# Fitting a minibinder to vitamin D-binding protein

The surface this binder covers is a patch of helices and loops, with hydrophobic side chains set among polar and charged ones. It belongs to an albumin domain of bovine vitamin D-binding protein, and the 65-residue binder lays two helices across it.

Target sequence: FSLLTIMTNRICSQYAAYGKEKSRLSHLIKFAQKVPTAHLEDVLPLAEDITTILSKCCDSVSEDCIKELPEYAVKLCDNLSTKNSKFKDCCQEKTPMEIFVCAYFMPASPNPELPDVKLPMNKDVCDEGNTKVLDQYIFELSRKTQIPEVFLTKILESTLKSLDECCHSESSTACLNAKGPQLTR

Starting binder: MTEDERQDAPFKKAAKVIRKDIKELEKDDSPEAKKQKNTLKHMLDLLLKMYDEFMEEVRAKKALQ

Structure prediction before any mutation:
Amino acid sequence: FSLLTIMTNRICSQYAAYGKEKSRLSHLIKFAQKVPTAHLEDVLPLAEDITTILSKCCDSVSEDCIKELPEYAVKLCDNLSTKNSKFKDCCQEKTPMEIFVCAYFMPASPNPELPDVKLPMNKDVCDEGNTKVLDQYIFELSRKTQIPEVFLTKILESTLKSLDECCHSESSTACLNAKGPQLTR
Amino acid sequence: MTEDERQDAPFKKAAKVIRKDIKELEKDDSPEAKKQKNTLKHMLDLLLKMYDEFMEEVRAKKALQ
């Protein structure tokens, strides 16, 4: 019975409820809000990595999660500690497990003054081969507005379902226009 | 600034950002821009409905006091 075991159970329950893609976007939102000065190119692989680790660990009650999550935490420090002073503090004089706990519970940063960044909205939202338009947009929206992650996650659930359905239809534009809002209670 | 204005500021800021991006996309007639625009309109509609539900809950709690 350990803190890491408790955290792993909680993380895996969320992963099972969200599925892979929603979990990946949820982590992307959390990184954008915890480290708003980071670039998407630094954060996106980190969101993919944690989701990949969870896809293995949460399918098995294995020591692989207990080993890989602390190693992932070291990778977080290598990529993010120069971008955010609070995150740098998580990385100083801590074991890999302590780093993971610190980063996991790190709150969203105060709404920072960020320069306006034009989003490259010239890619097809249905394109799966490169950085997805939705990934970039959610990252920028999350760090600019600091809207709580739980609200964005609910919006994303409906948006992802609509994109999955419409991007495989004959007219994705007409399909998306016809879907309308899918609010949850 | 009032307490109500502070409670809804993140929603208003997000809606403003999304509306601005929709306006920029309307300048582009490509299929890609149209799909992005419709995706953002869907997100905006959801955001505004969540905002309305949130504010109804706030008002209902004040009415009980």

All structures and binding effects here are computed, not measured. Each trial alters the template, the best design so far, and is compared with it. Substitutions are always in the binder.

## Trial 1: Leu46Val

Leu46, in the binder's second helix, rests against target Ile155, Ser158 and Leu183. What does a shorter side chain do?

Prediction: The design ranks better and becomes the template. Val46 keeps only target Ile155, so added contact cannot explain the gain; valine may simply fit more easily.

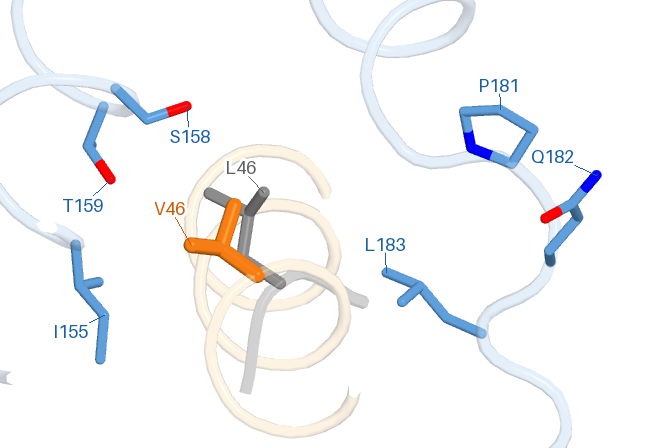
Leu46Val near target Ile155, Ser158 and Leu183, with the old side chain gray, the new one orange and target residues blue. Dashes in these pictures mark polar contacts in a single prediction; the text counts only contacts that most of the models share.

## Trial 2: Lys35Thr and Gln36Ile

In the second helix, Lys35 forms a salt bridge with target Asp124, while Gln36 hydrogen-bonds to the target backbone at Pro120 and Lys123. Do branched replacements suit them?

Prediction: Predicted affinity is lower, and the template stays. Thr35 bonds to target Thr173 and Ile36 meets target Met121, perhaps too little to replace the original polar links.

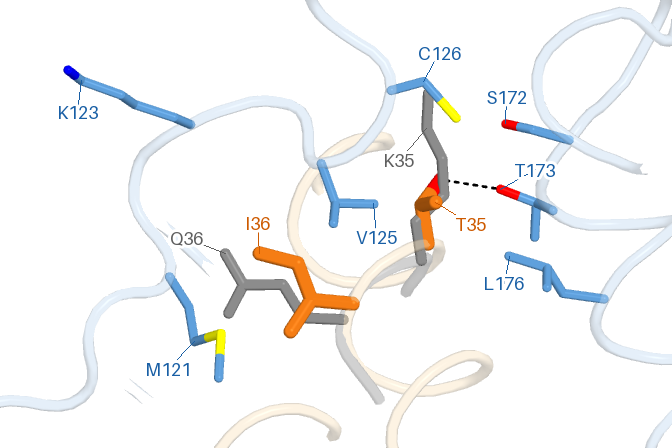
Lys35Thr and Gln36Ile beside target Met121, Val125 and Thr173.

## Trial 3: Gln36Glu and Thr39Arg

Gln36 bonds to the target's loop backbone, and Thr39, a turn away, grazes target Val125, Thr159, Leu163 and Leu176. What if both become charged?

Prediction: The variant ranks far worse and is dropped. It cannot be placed reliably on the target, possibly because charges are costly to bury in this largely nonpolar area.

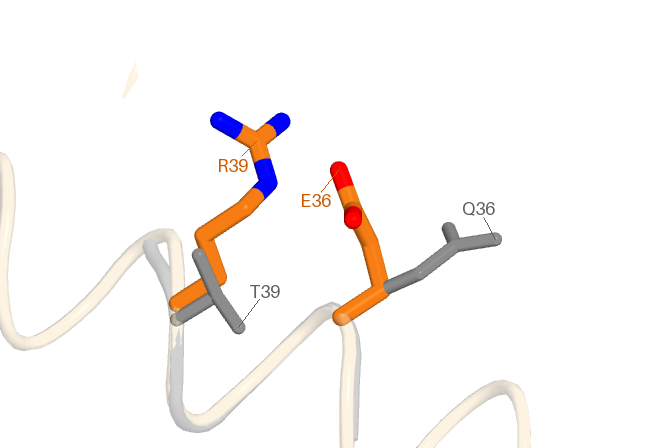
Gln36Glu and Thr39Arg, with the old binder laid onto the new pose and no target residue close enough to draw.

## Trial 4: Thr39Ile and Leu40Tyr

Thr39 only brushes the target, and its neighbour Leu40 lies against target Tyr137. Does more bulk matter?

Prediction: The ranking is about the same, so the template stands. Ile39 settles against target Thr159, Leu163 and Leu176, and Tyr40 retains target Tyr137. Losses elsewhere may offset the added packing.

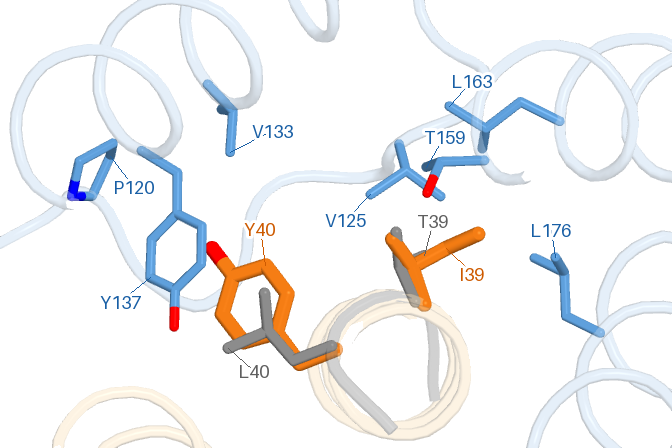
Thr39Ile and Leu40Tyr with target Tyr137, Thr159, Leu163 and Leu176.

## Trial 5: Pro10Ser, Ser30Leu and Lys41Met

First-helix Pro10 touches target Gln146 and Ile147. Loop residue Ser30 skims target Met121, and second-helix Lys41 skims target Gly180. How do these scattered changes fare?

Prediction: The predicted effect is positive, and all three are kept. Ser10 retains target Ile147, Leu30 meets target Asn122, and Met41 reaches target Gly180 and Pro181. Removing proline may steady the helix, but no substitution can be credited alone.

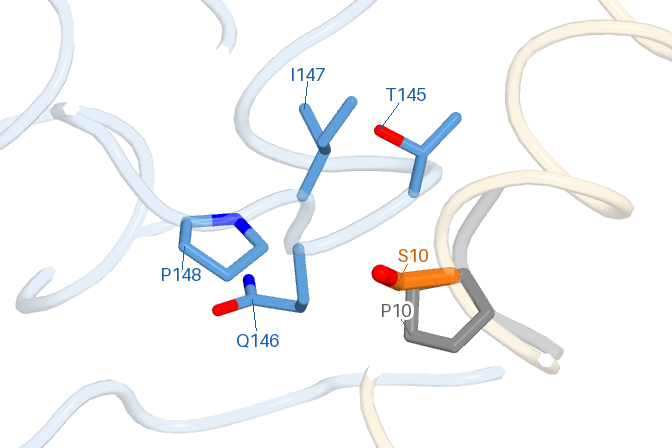
Pro10Ser beside target Gln146, Ile147 and Pro148.

## Trial 6: Arg19Lys and Ala33Gly

First-helix Arg19 bonds to the backbone of target Arg185, and second-helix Ala33 shares a backbone hydrogen bond with target Met121. What does trimming both do?

Prediction: Expected affinity hardly moves, and neither is adopted. Lys19 has no stable partner, and Gly33 grazes target Asn122. A new bond from binder Asp28 to that asparagine may compensate.

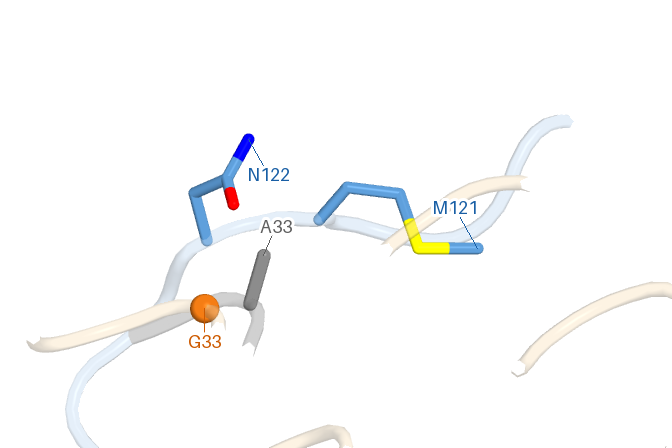
Ala33Gly next to target Met121 and Asn122.

## Trial 7: Ser10Tyr and Ala14Asn

These small first-helix residues touch target Ile147 and Thr145, respectively. What happens when they grow?

Prediction: A far weaker binder is expected, so the template stays. The binder docks differently, with Tyr10 on target Ile6 and Asn9, and Asn14 on target Phe1. The original site may lack room for this pair.

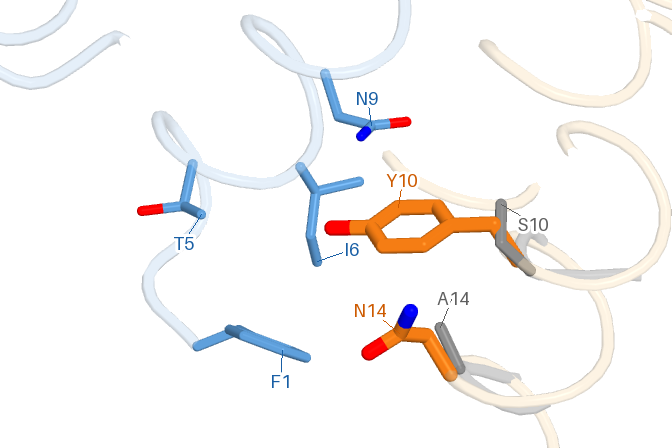
Ser10Tyr and Ala14Asn near target Phe1, Ile6 and Asn9, with the old binder laid onto the new pose.

## Trial 8: Ser10Gln and Ala33Met

Ser10 sits against target Ile147, and Ala33 bonds through its backbone to target Met121. Is longer reach useful?

Prediction: This pair ranks worse and is set aside. Gln10 bonds to the backbone of target Gln146, and Met33 contacts target Met121 and Asn122. Losses along the first helix, including binder Val17 against target Thr145, may outweigh these gains.

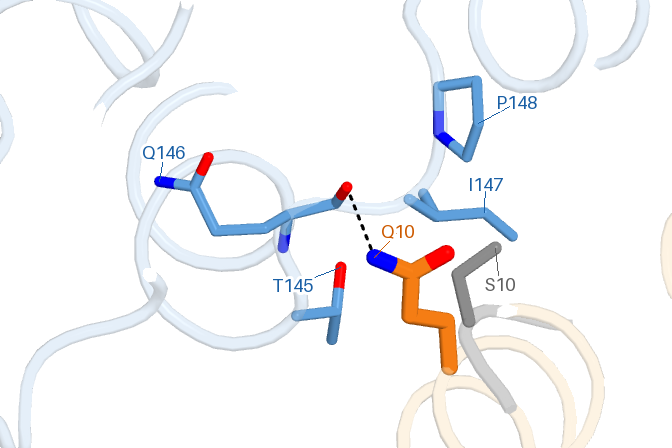
Ser10Gln with target Thr145, Gln146 and Ile147.

## Trial 9: Asp21Phe, Lys35His and Asp52Leu

First-helix Asp21 hydrogen-bonds to target Tyr137, while second-helix Lys35 and Asp52 form salt bridges with target Asp124 and Arg185. What follows from replacing these charges?

Prediction: The predicted effect is negative, and none is kept. Phe21 contacts target Val117, Leu119, Tyr137 and Glu140, His35 bonds to target Asp124 and Thr173, and Leu52 meets target Leu183. The new packing may not repay the polar interactions given up.

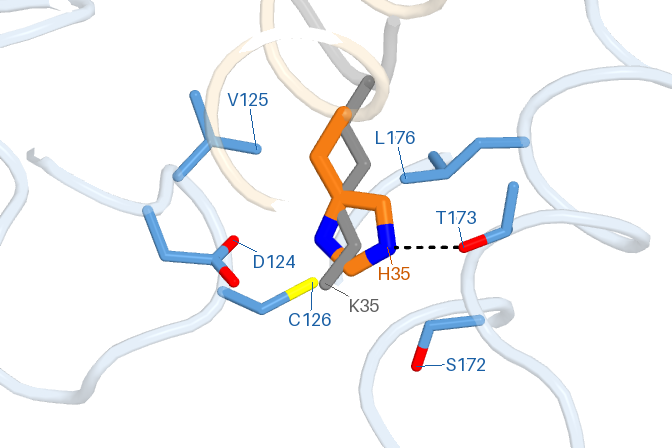
Lys35His among target Asp124, Thr173 and Leu176.

## Trial 10: Ile18Trp

First-helix Ile18 leans on target Tyr137 and Leu141. How does a large ring fare here?

Prediction: It ranks about level, and isoleucine stays. Trp18 bonds to target Tyr137 and touches target Leu141 and Ile155. Binder Ser10 and Phe11 lose target Ile147, suggesting that contacts are merely traded.

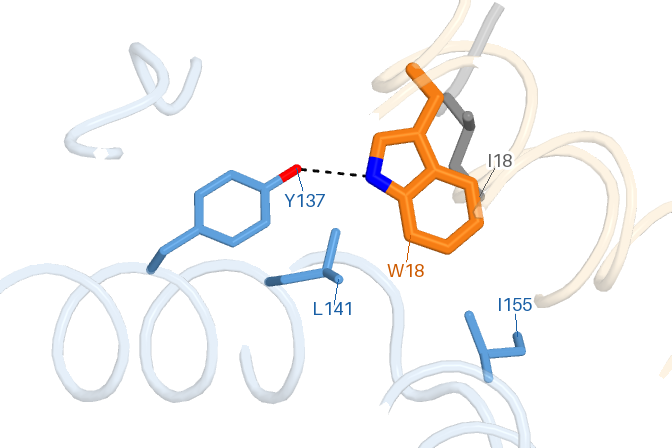
Ile18Trp with target Tyr137, Leu141 and Ile155.

## Trial 11: Gln7Thr and Gln36Ala

First-helix Gln7 touches target Phe151. Gln36 contacts target Val133 and bonds to the target's loop backbone. What does shortening both do?

Prediction: Predicted affinity is slightly higher, and both enter the template. Thr7 touches target Pro148 and Phe151, while Ala36 meets target Met121. The hydrogen bonds of Gln36 appear dispensable, so their loss alone is unlikely to explain trial 2.

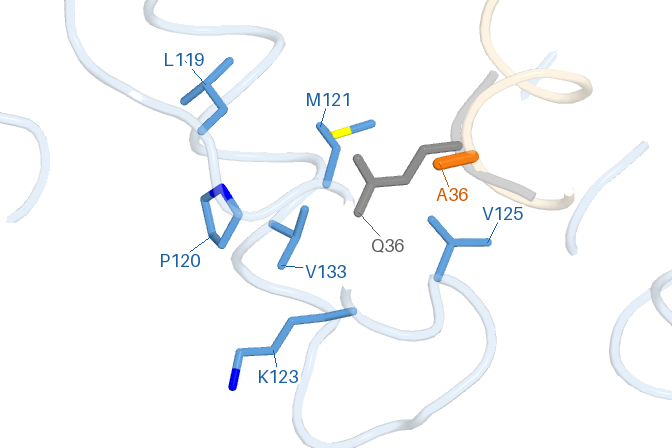
Gln36Ala near target Pro120, Met121, Lys123 and Val133.

## Trial 12: Asp21Asn and Thr39Ile

Asp21 bonds to target Tyr137, and Thr39 now rests on target Leu163. What comes of neutralizing one and making the other hydrophobic?

Prediction: This is expected to be a stronger binder, and it becomes the template. Asn21 keeps the tyrosine bond and adds one to the backbone of target Val117, plausibly because an amide can donate hydrogen bonds. Ile39 contacts target Thr159 and Leu163. Either substitution could contribute.

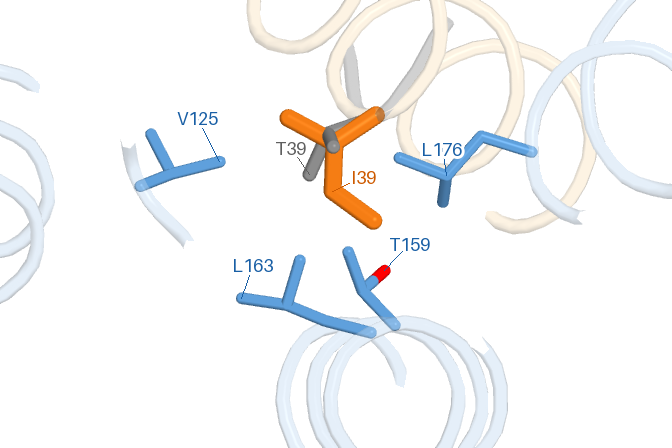
Thr39Ile among target Val125, Thr159, Leu163 and Leu176.

## Trial 13: Lys13Glu and Asn38Ala

First-helix Lys13 bonds to the backbone of target Lys144, and second-helix Asn38 touches target Leu176 and Asn177. Do a charge reversal and a truncation matter?

Prediction: The predicted effect is roughly neutral, leaving the template unchanged. Glu13 retains only target Thr145, and Ala38 only target Leu176. A new salt bridge between binder Glu24 and target Lys118 may balance the losses.

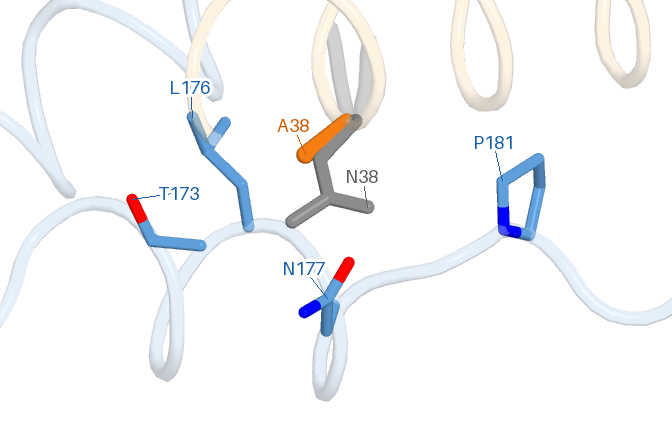
Asn38Ala beside target Leu176 and Asn177.

## Trial 14: Lys35Leu and Met50Leu

Lys35 pairs with target Asp124 and bonds to target Ser172. Farther along the helix, Met50 covers target Phe151, Lys154 and Ile155. Can leucine serve in both places?

Prediction: The design ranks much the same and is not adopted. Leu50 keeps the same partners, and Leu35 meets target Val125, Ser172 and Leu176. Nonpolar packing may stand in for the salt bridge.

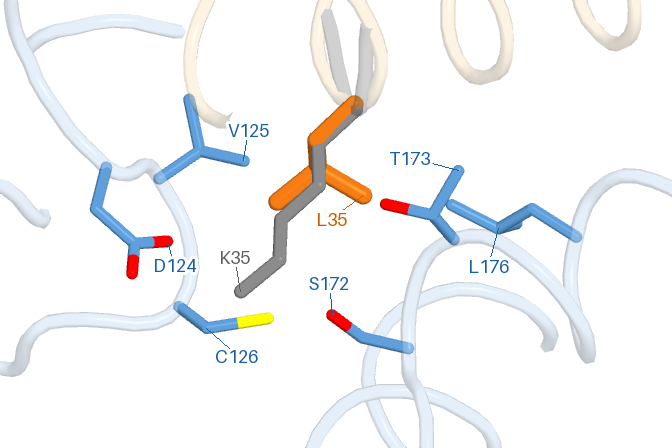
Lys35Leu with target Asp124, Val125, Ser172 and Leu176.

## Trial 15: Phe11Trp, Glu24Tyr and Leu44Asn

In the first helix, Phe11 lies against target Ile147 and Phe151, and Glu24 brushes target Val117 and Met121. Second-helix Leu44 has no consistent target partner. How does this combination rank?

Prediction: Predicted affinity is far lower, and the template stays. Trp11 touches target Phe151 and Ile155, Tyr24 bonds to target Lys118, and Asn44 grazes target Arg185. These contacts do not explain so large a drop; losing leucine might destabilize the binder's own fold.

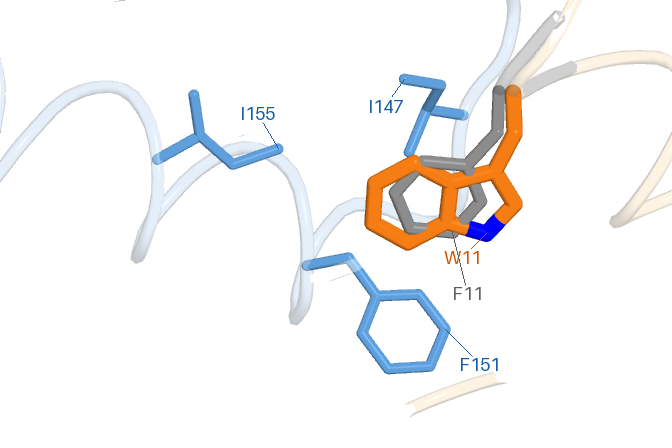
Phe11Trp near target Ile147, Phe151 and Ile155.

## Trial 16: Leu25Ala, Lys35Phe and Asn38Ala

First-helix Leu25 touches target Met121, Lys35 pairs with target Asp124, and Asn38 meets target Leu176 and Asn177. What do two alanines and a ring bring?

Prediction: Expected binding is similar, and none is carried forward. The alanines retain target Met121 and Leu176, while Phe35 contacts target Cys126, Leu163, Ser172 and Thr173. Again, packing may replace the charge pair.

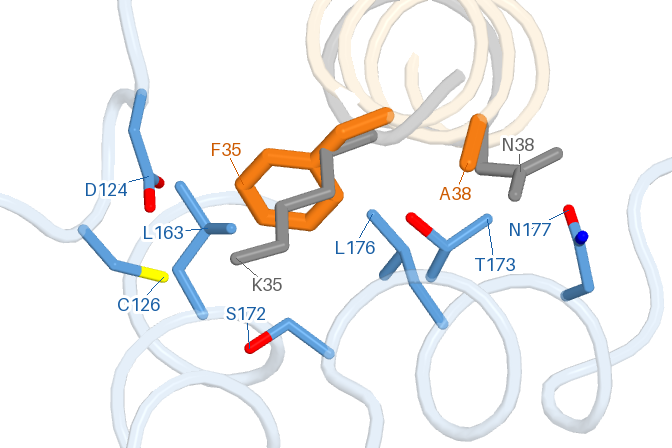
Lys35Phe and Asn38Ala with target Cys126, Leu163, Ser172 and Leu176.

## Trial 17: Val17Thr and Ile18Val

Both first-helix residues touch target Leu141, and Val17 also reaches target Val117. Do an added hydroxyl and a shorter chain register?

Prediction: The ranking barely changes, and the template stands. Both replacements keep their partners, probably because they preserve the branched shape.

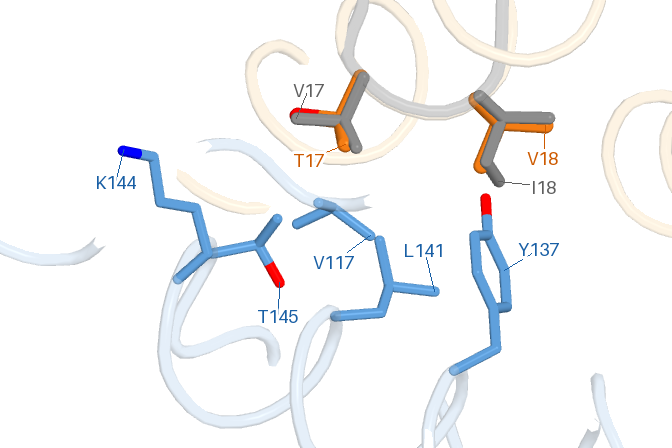
Val17Thr and Ile18Val beside target Val117 and Leu141.

## The resulting design

The best design is the template from trial 12, which ranks far better than the start and has a confidently predicted interface. It carries Gln7Thr, Pro10Ser, Asp21Asn, Ser30Leu, Gln36Ala, Thr39Ile, Lys41Met and Leu46Val.

Final binder: MTEDERTDASFKKAAKVIRKNIKELEKDDLPEAKKAKNILMHMLDVLLKMYDEFMEEVRAKKALQ

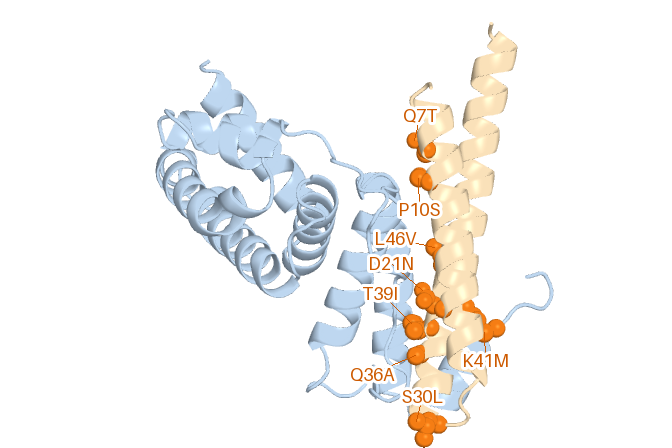
The final complex, with the target pale blue, the binder pale orange and side chains that differ from the start as orange spheres.

## What this target wants from a binder

The predictions favor a hydrophobic interface built from moderately sized side chains. Binder Phe11, Val46, Leu47 and Met50 cover the patch around target Phe151 and Ile155. Binder Ile39, Leu40 and Met43 span target Tyr137, Thr159 and Leu163, while binder Val17 and Ile18 cover target Leu141. Only valine at position 46 shows a benefit in isolation.

Facing the target's loops, the favored combinations have small residues at binder positions 10, 14, 33 and 36, and a neutral amide at 21 that bonds to both target Val117 and Tyr137. Binder position 35 appears to accept lysine for a salt bridge, or leucine or phenylalanine for packing.

The predictions argue against charging binder positions 36 and 39 together, enlarging 10 and 14 together, or combining larger rings at 11 and 24 with a polar residue at 44. They favor fit across both helices over extra contacts at any one position.